# A nanobody against a cold-shock protein

Our target is a cold-shock protein from Rhodobacterales, one of a family of small proteins that bind single-stranded nucleic acids. The site is a sheet of exposed aromatic side chains, bordered by charged residues and a short helix.

Target sequence: MANGTVKWFNATKGFGFIQPEHGSKDIFLHISAVERAGISRIDDGQKVTFDVETGRDGRESATNLALA

Starting nanobody: EVQLVESGGGLVQPGGSLRLSCAASGRTSGISVMAWYRQAPGKGRELVAGIFPFFGAYYADSVKGRFTISRDNAKNTLYLQMNSLRPEDTAVYYCAAFEVRRGGGSYGPDDVIEYWGQGTLVTVSS

The two are predicted to dock like this:
């Protein structure tokens, strides 16, 4: 489990990025993770908790998203 | 560069089905997200369904239970199976792909490269 702040999220594109509290790389945030969390709206600057999963291409993505 | 070519649109009666295809070619290894959008006459373009490697599919509420998005990675082709079509589904359907530029780990909105197809018309009418 990690903490971070939504850096930006574009609902029309269906994704954005989270700036993690610890670590140097922004974490990918897909609209499906927002929807699965039951969140109807997520704005830039929102504090969140999440888990990180890494894909084959090395891209880190947020899962188990929750508002903090 | 990435090129996207849609096919499968046409005229169908209410309740009917269509399967849209989007063939991707070029440097596709950098693509993070692929999605279907639609634009009805006089309206803005809306996200219909998207596919994300680790989260499965996303669907707009208006199409949930009727549309299914899938991707054949071997063919680099994105599909949208549209069932139980309604007149309000009438629109030009666009395939889109998004590449997030590799950088030092800091990604702003301008670090996203967008690729769009030319669209395929779906008309649902008696």
């Amino acid at each position: 489990m990690a903490n971070g702040t939504v850096k930006w999220f574009n609902a029309t594109k269906g994704f954005g990025f989270i700036q993690p509290e610890h670590g140097s790389k922004d974490i990918f945030l897909h609209i499906s993770a927002v929807e699965r969390a039951g969140i109807s709206r997520i704005d830039d600057g929102q504090k969140v908790t999440f888990d990180v999963e890494t894909g084959r291409d090395g891209r880190e993505s947020a899962t188990n998203l929750a508002l903090a | 560069e990435v090129q996207l070519v849609e096919s499968g649109g046409g005229l169908v009666q209410p309740g009917g089905s269509l399967r849209l295809s989007c063939a991707a070619s070029g440097r596709t290894s950098g693509i993070s997200v692929m999605a279907w959008y639609r634009q009805a006459p006089g309206k803005g373009r809306e996200l219909v369904a998207g596919i994300f490697p680790f989260f499965g599919a996303y669907y707009a509420d208006s199409v949930k239970g009727r549309f299914t998005i899938s991707r054949d990675n071997a063919k680099n082709t994105l599909y949208l199976q549209m069932n139980s079509l309604r007149p309000e589904d009438t629109a030009v359907y666009y395939c889109a792909a998004f590449e997030v530029r590799r950088g030092g780990g800091s990604y702003g909105p301008d670090d996203v490269i967008e690729y769009w197809g030319q669209g395929t018309l779906v008309t649902v009418s008696s």

Every structure and outcome here is a computed prediction, with no measured affinity behind it. Numbering runs sequentially along each chain rather than by an antibody scheme. Substitutions are always in the binder, and each mutant is built from, and compared with, the best design so far.

## The aromatic face and its borders

We begin with Val33Met and Val100Glu. Val33, in CDR1, rests on target Phe15 and Phe28, while Val100, in CDR3, covers target Phe17. Predicted binding is essentially unchanged, so both valines stay. Methionine keeps the same partners, and glutamate trades Phe17 for a salt bridge to target Arg59, perhaps an even exchange.

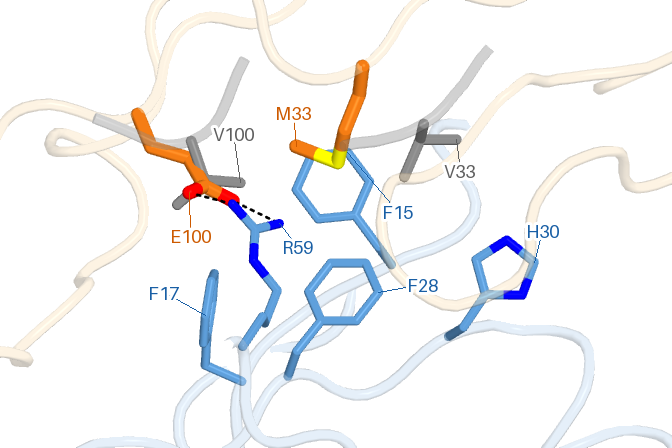
Val33Met and Val100Glu near target Phe15, Phe17, Phe28 and Arg59, with old side chains gray, new ones orange and target residues blue. Throughout, dashed lines are the polar contacts of just the one model drawn; the text follows the consensus of the predictions, so the two can differ.

Gly108Ile enlarges a CDR3 residue that only grazes target Lys7 and Trp8. The result is a predicted loss. This mutant cannot be placed reliably on the target, so we can only suspect that the loop needs glycine's small size or flexibility.

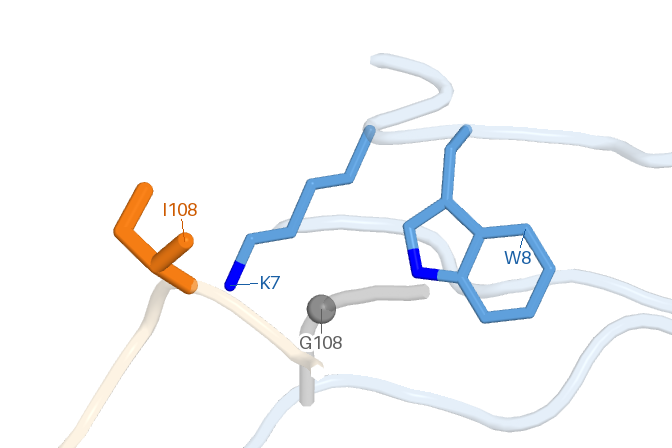
Gly108Ile laid onto the earlier design's pose, beside target Lys7 and Trp8.

In CDR2, Phe55Val shrinks a side chain lying against target His30. It brings a predicted gain, and we carry it forward. Valine still reaches His30, while binder Phe54 picks up target Phe28 and Arg59. Removing one ring may let its neighbor settle.

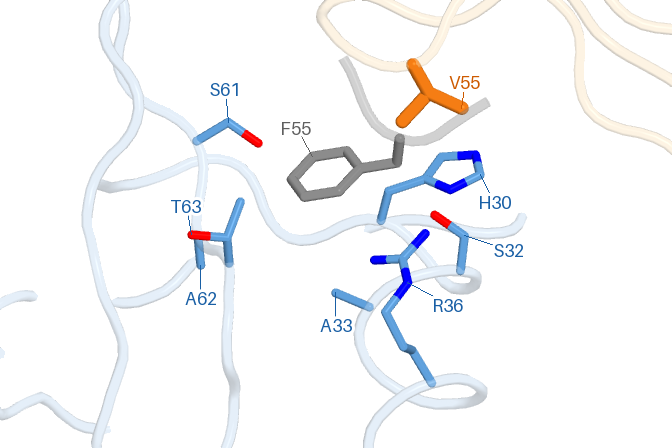
Phe55Val with target His30, Ser32 and Ser61.

Ser106Gly removes the CDR3 hydroxyl that hydrogen-bonds to target Lys7. A predicted loss follows. Glycine makes only faint contact, and the backbone bond between binder Gly105 and target Asp26 also disappears, suggesting that serine steadies this stretch of loop.

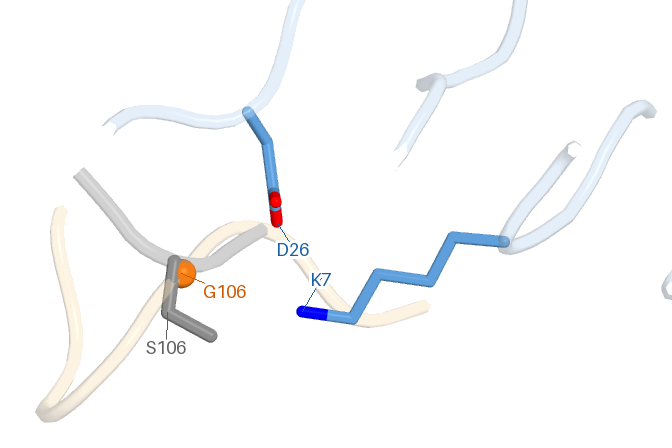
Ser106Gly with target Lys7 and Asp26.

Now take Phe52Trp with Val55Ile, both in CDR2. Both original residues touch target His30, and Phe52 also meets target Phe15. The pair gives a predicted loss. Isoleucine keeps His30, and tryptophan adds a hydrogen bond to it and contact with target Phe28. However, binder Phe54 loses target Glu53 and Glu60, so the added bulk may displace the loop.

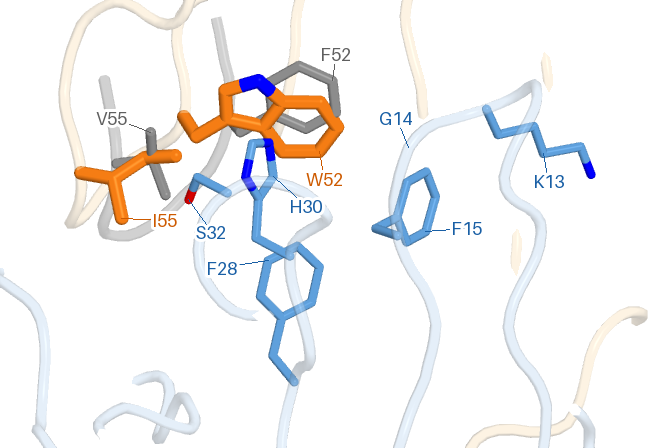
Phe52Trp and Val55Ile with target Phe15, Phe28 and His30.

## The target's helix and the region around its Arg59

Tyr58Thr replaces a CDR2 ring that spans target His30, Ile31, Ser32 and Glu35 and hydrogen-bonds to that glutamate. The predicted loss is large, and no dependable pose emerges. Threonine is probably too short to cover the helix.

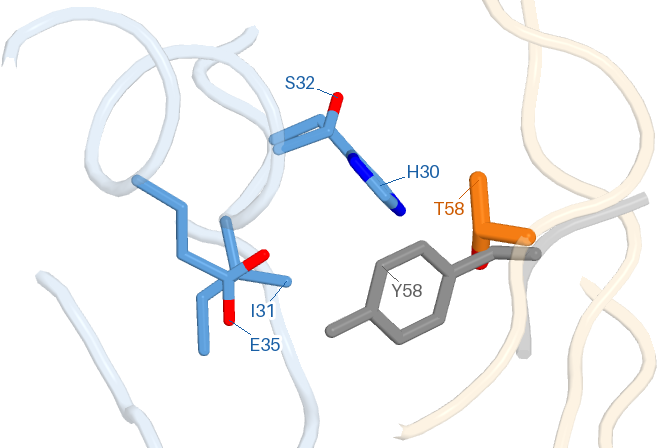
Tyr58Thr with target His30, Ile31, Ser32 and Glu35.

The binder's own Ser32, in CDR1, hydrogen-bonds to target Arg59. What does Ser32Asp do? It yields a predicted gain and joins the best design so far. The hydrogen bond becomes a salt bridge, and the complementary charge is the likely benefit.

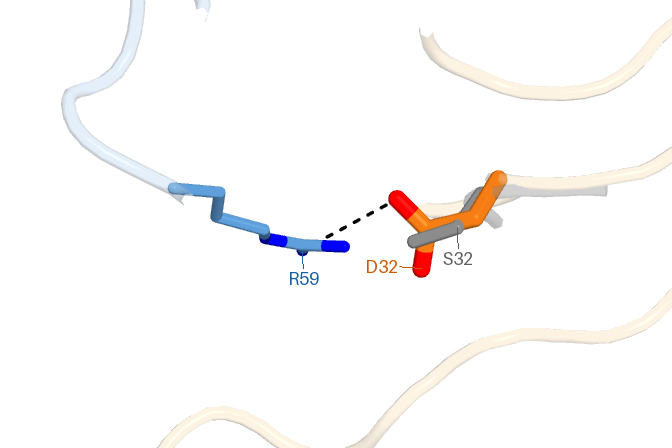
Ser32Asp with target Arg59.

Next come Phe54Thr and Pro109Thr. Phe54 lies against target Phe28, Glu53, Gly55 and Arg59 through Ser61, while Pro109, in CDR3, sits on target Trp8. We get a predicted loss. Thr54 hydrogen-bonds to Ser61 and the Arg59 backbone but leaves Phe28, and Thr109 keeps Trp8. Lost nonpolar contact or a looser CDR3 could be responsible.

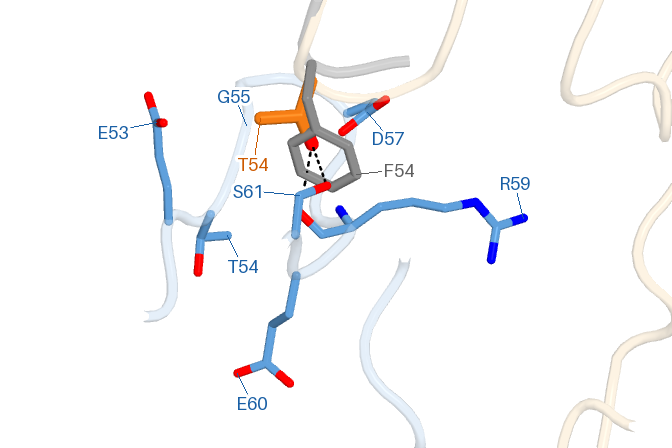
Phe54Thr with target Glu53, Gly55, Arg59 and Ser61.

## CDR2 and CDR3 across the sheet

Pro53Ile alters a CDR2 residue that just brushes target Phe28. Here we see a large predicted loss. Isoleucine finds no lasting partner, and binder Asp32 now lies near the like-charged target Asp57. A bulky replacement for proline may distort the turn.

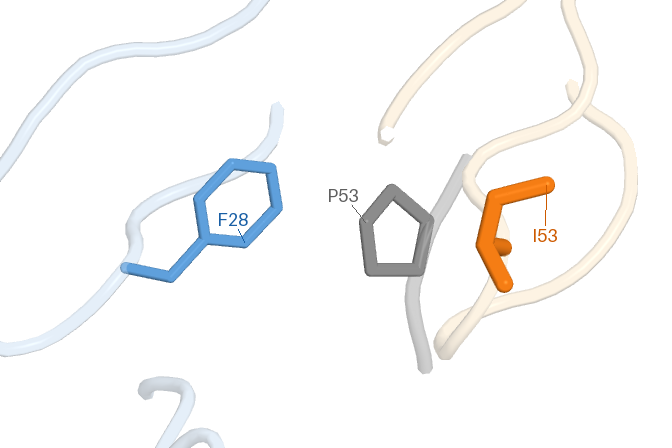
Pro53Ile with target Phe28.

Val55Gln and Gly108Glu change the valine on target His30 and the glycine beside target Lys7 and Trp8. Together they produce a large predicted loss. Gln55 leaves His30 to hydrogen-bond with target Ser61, and Glu108 forms a salt bridge with Lys7. These polar links apparently cannot replace valine's packing, glycine's flexibility, or both.

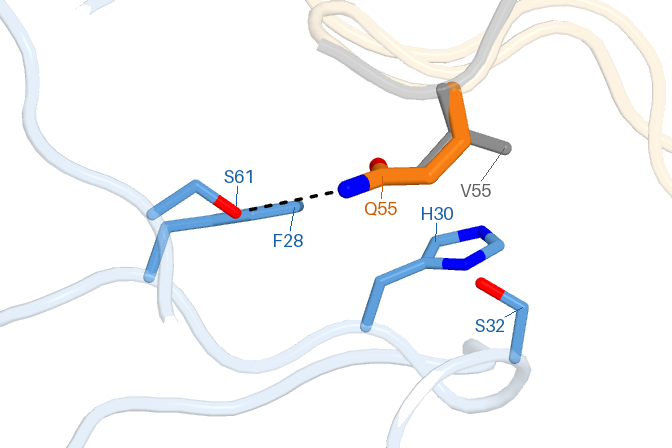
Val55Gln with target His30 and Ser61.

Phe52Pro takes away the aromatic ring touching target Phe15 and His30. The prediction holds roughly level, and Phe52 stays. Proline retains His30, while binder Val33 gains target Phe28 and His30, possibly compensating for the missing ring.

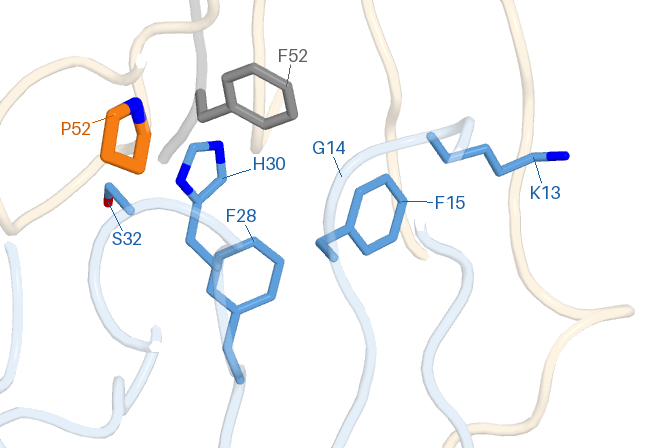
Phe52Pro with target Phe15, Phe28 and His30.

Tyr107Glu changes a CDR3 residue that rests on target Phe17 and makes backbone hydrogen bonds to target Trp8 and Asp26. This mutant shows a predicted loss. Glutamate merely skims target Lys7, and binder Gly105 and Ser106 lose their hydrogen bonds too. The ring probably holds this whole segment in position.

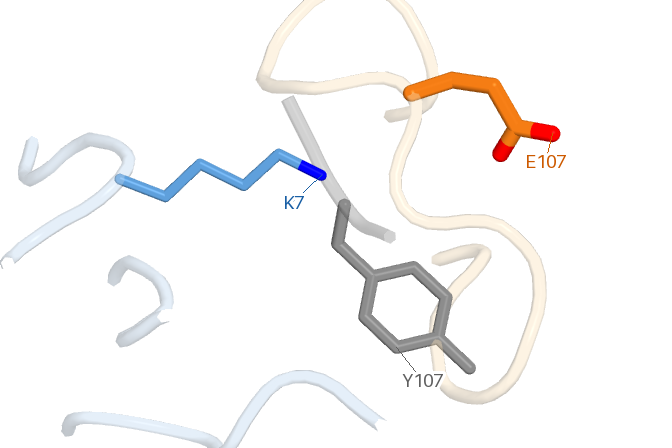
Tyr107Glu near target Lys7, with the old binder laid onto the new pose.

Back in CDR2, Pro53Gly accompanies Phe54Val. The proline lightly touches target Phe28, while the phenylalanine spreads from that ring to the region around target Arg59. The outcome is a predicted gain, and both are kept. Neither new residue holds a steady contact, although binder Asp32 gains Phe28 and binder Val33 gains target Phe15. The contacts do not readily explain this result.

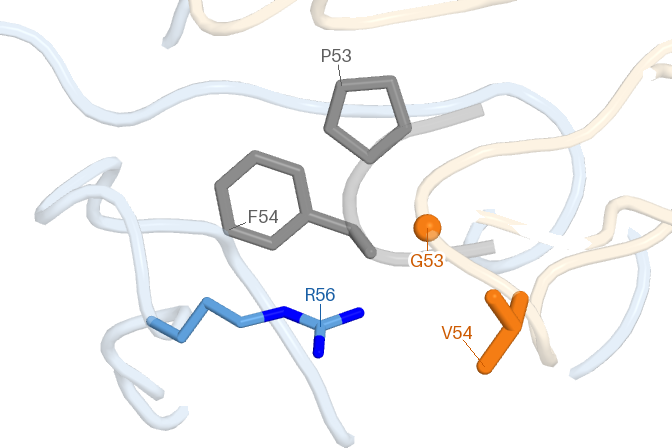
Pro53Gly and Phe54Val near target Arg56, with the old binder laid onto the new pose.

Tyr107Ser puts a small polar residue in place of the tyrosine that engages target Trp8, Phe17 and Asp26. It incurs a large predicted loss. Serine still touches Phe17 and keeps the backbone bond to Trp8, but loses the one to Asp26. Again, the ring seems to support the backbone.

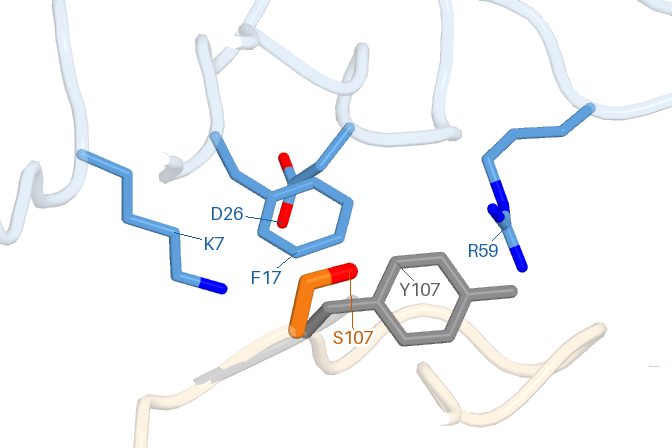
Tyr107Ser with target Lys7, Phe17 and Asp26.

Consider Val54Phe in CDR2 with Arg101Phe in CDR3, where neither existing residue touches the target consistently. The combination ends in a large predicted loss. The pose shifts, with both rings on target Phe28 and Arg59 and Phe101 also on target Phe17. They may be competing for one surface.

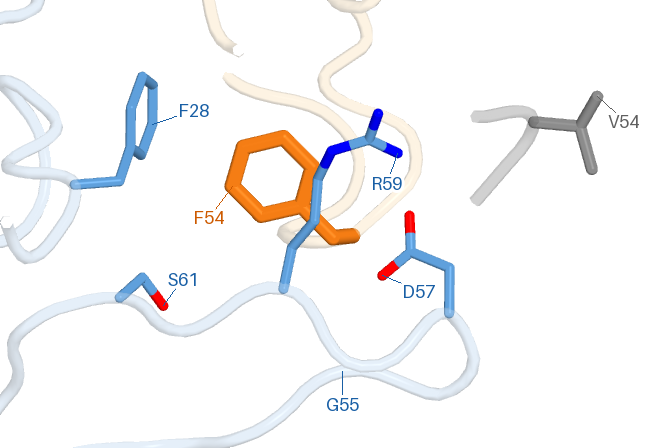
Val54Phe near target Phe28 and Arg59, with the old binder laid onto the new pose.

Gly53Pro with Arg101Phe likewise replaces two residues lacking stable target contacts. This pairing delivers a predicted gain and becomes the best design so far. The pose shifts again: Pro53 meets target Phe28, and Phe101 covers target Phe17, Phe28 and Arg59. The new ring plausibly fits when position 54 is small and 53 is proline, though neither substitution is tested alone.

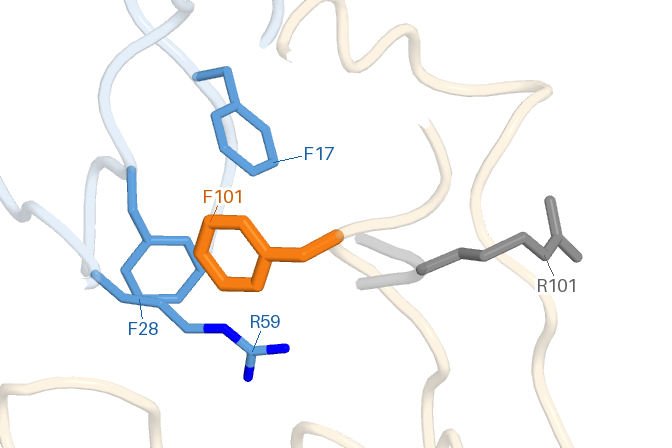
Arg101Phe with target Phe17, Phe28 and Arg59.

## Around the rim of the site

Tyr58His and Ser106Tyr alter the tyrosine on the target's helix and the serine bonded to target Lys7. A large predicted loss results. Histidine keeps target His30, Ile31 and Ser32 but misses Glu35, while Tyr106 exchanges Lys7 for the backbone of target Ser24. Either lost hydrogen bond could matter.

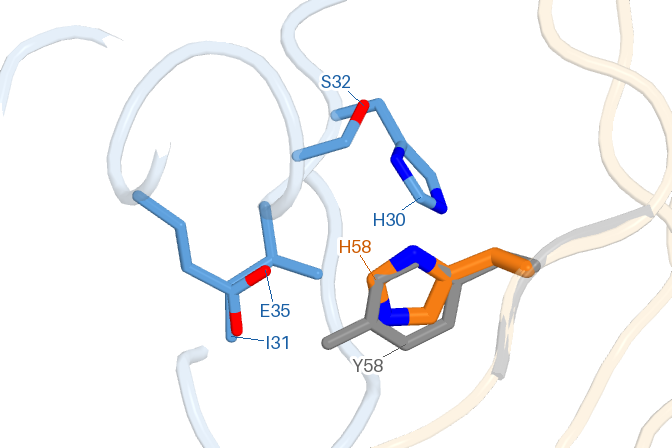
Tyr58His with target His30, Ile31, Ser32 and Glu35.

Pro53Leu and Tyr107Arg replace the residues lying on target Phe28 and Phe17, respectively. For this mutant the predicted loss is large. Leucine only grazes target Asp57, and arginine keeps just the backbone bond to target Trp8. Both loops may be less well seated, but we cannot separate their effects.

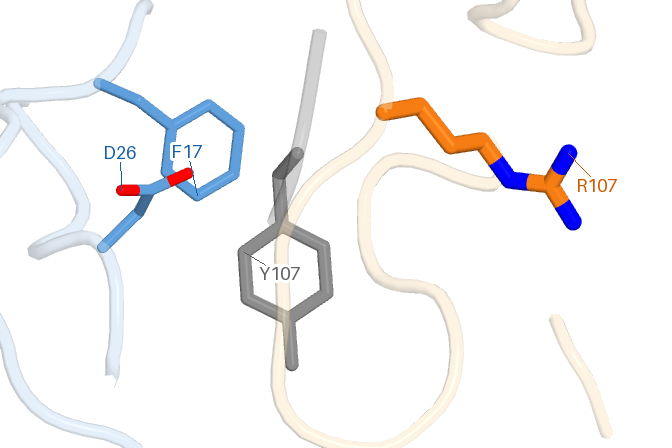
Tyr107Arg with target Phe17 and Asp26.

Val55Asn changes the contact with target His30, while Glu114Gln neutralizes the CDR3 partner in a salt bridge with target Lys13. They amount to a predicted loss. Asparagine turns to hydrogen-bond with target Ser61, and glutamine holds Lys13 by a hydrogen bond alone. Reduced packing and weaker charge attraction are both plausible causes.

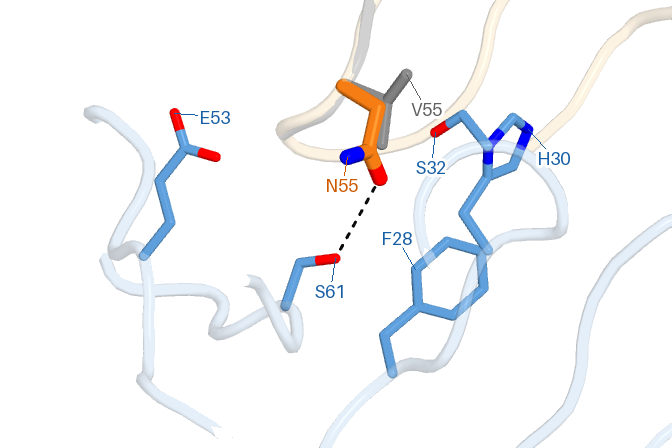
Val55Asn with target His30 and Ser61.

## The interface as a whole

The best design overall carries Ser32Asp, Phe54Val, Phe55Val and Arg101Phe, with proline back at position 53. It shows a large predicted gain over the start, and its interface is modelled with confidence.

Final sequence: EVQLVESGGGLVQPGGSLRLSCAASGRTSGIDVMAWYRQAPGKGRELVAGIFPVVGAYYADSVKGRFTISRDNAKNTLYLQMNSLRPEDTAVYYCAAFEVFRGGGSYGPDDVIEYWGQGTLVTVSS

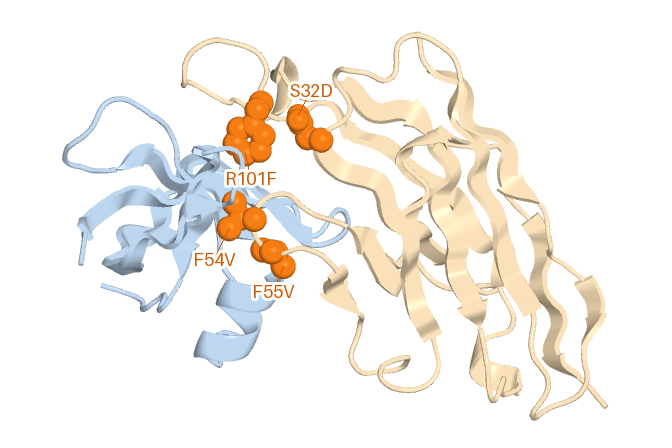
The final complex, with the target pale blue, the binder pale orange and side chains that differ from the start as orange spheres.

So what does this target want? The predictions favor nonpolar cover for its aromatic face: binder Tyr107 on target Phe17, with binder Phe101 bridging that ring and target Phe28. They also favor binder Tyr58 along the helix. Single substitutions support both tyrosines, whereas the ring of binder Phe52 appears replaceable.

Around the rim, they favor matched polar partners: binder Asp32 with target Arg59, binder Ser106 with target Lys7 and, less directly tested, binder Glu114 with target Lys13. Within the binder's loops, the preferred combination is compact, with Pro53, Val54, Val55 and Gly108.

The predictions argue against bulky residues at binder positions 53 and 108. On the evidence of paired substitutions, they also discourage amides at 55 and phenylalanines at both 54 and 101. An added hydrogen bond or salt bridge is no assurance of a predicted gain when it comes at the cost of packing or loop shape.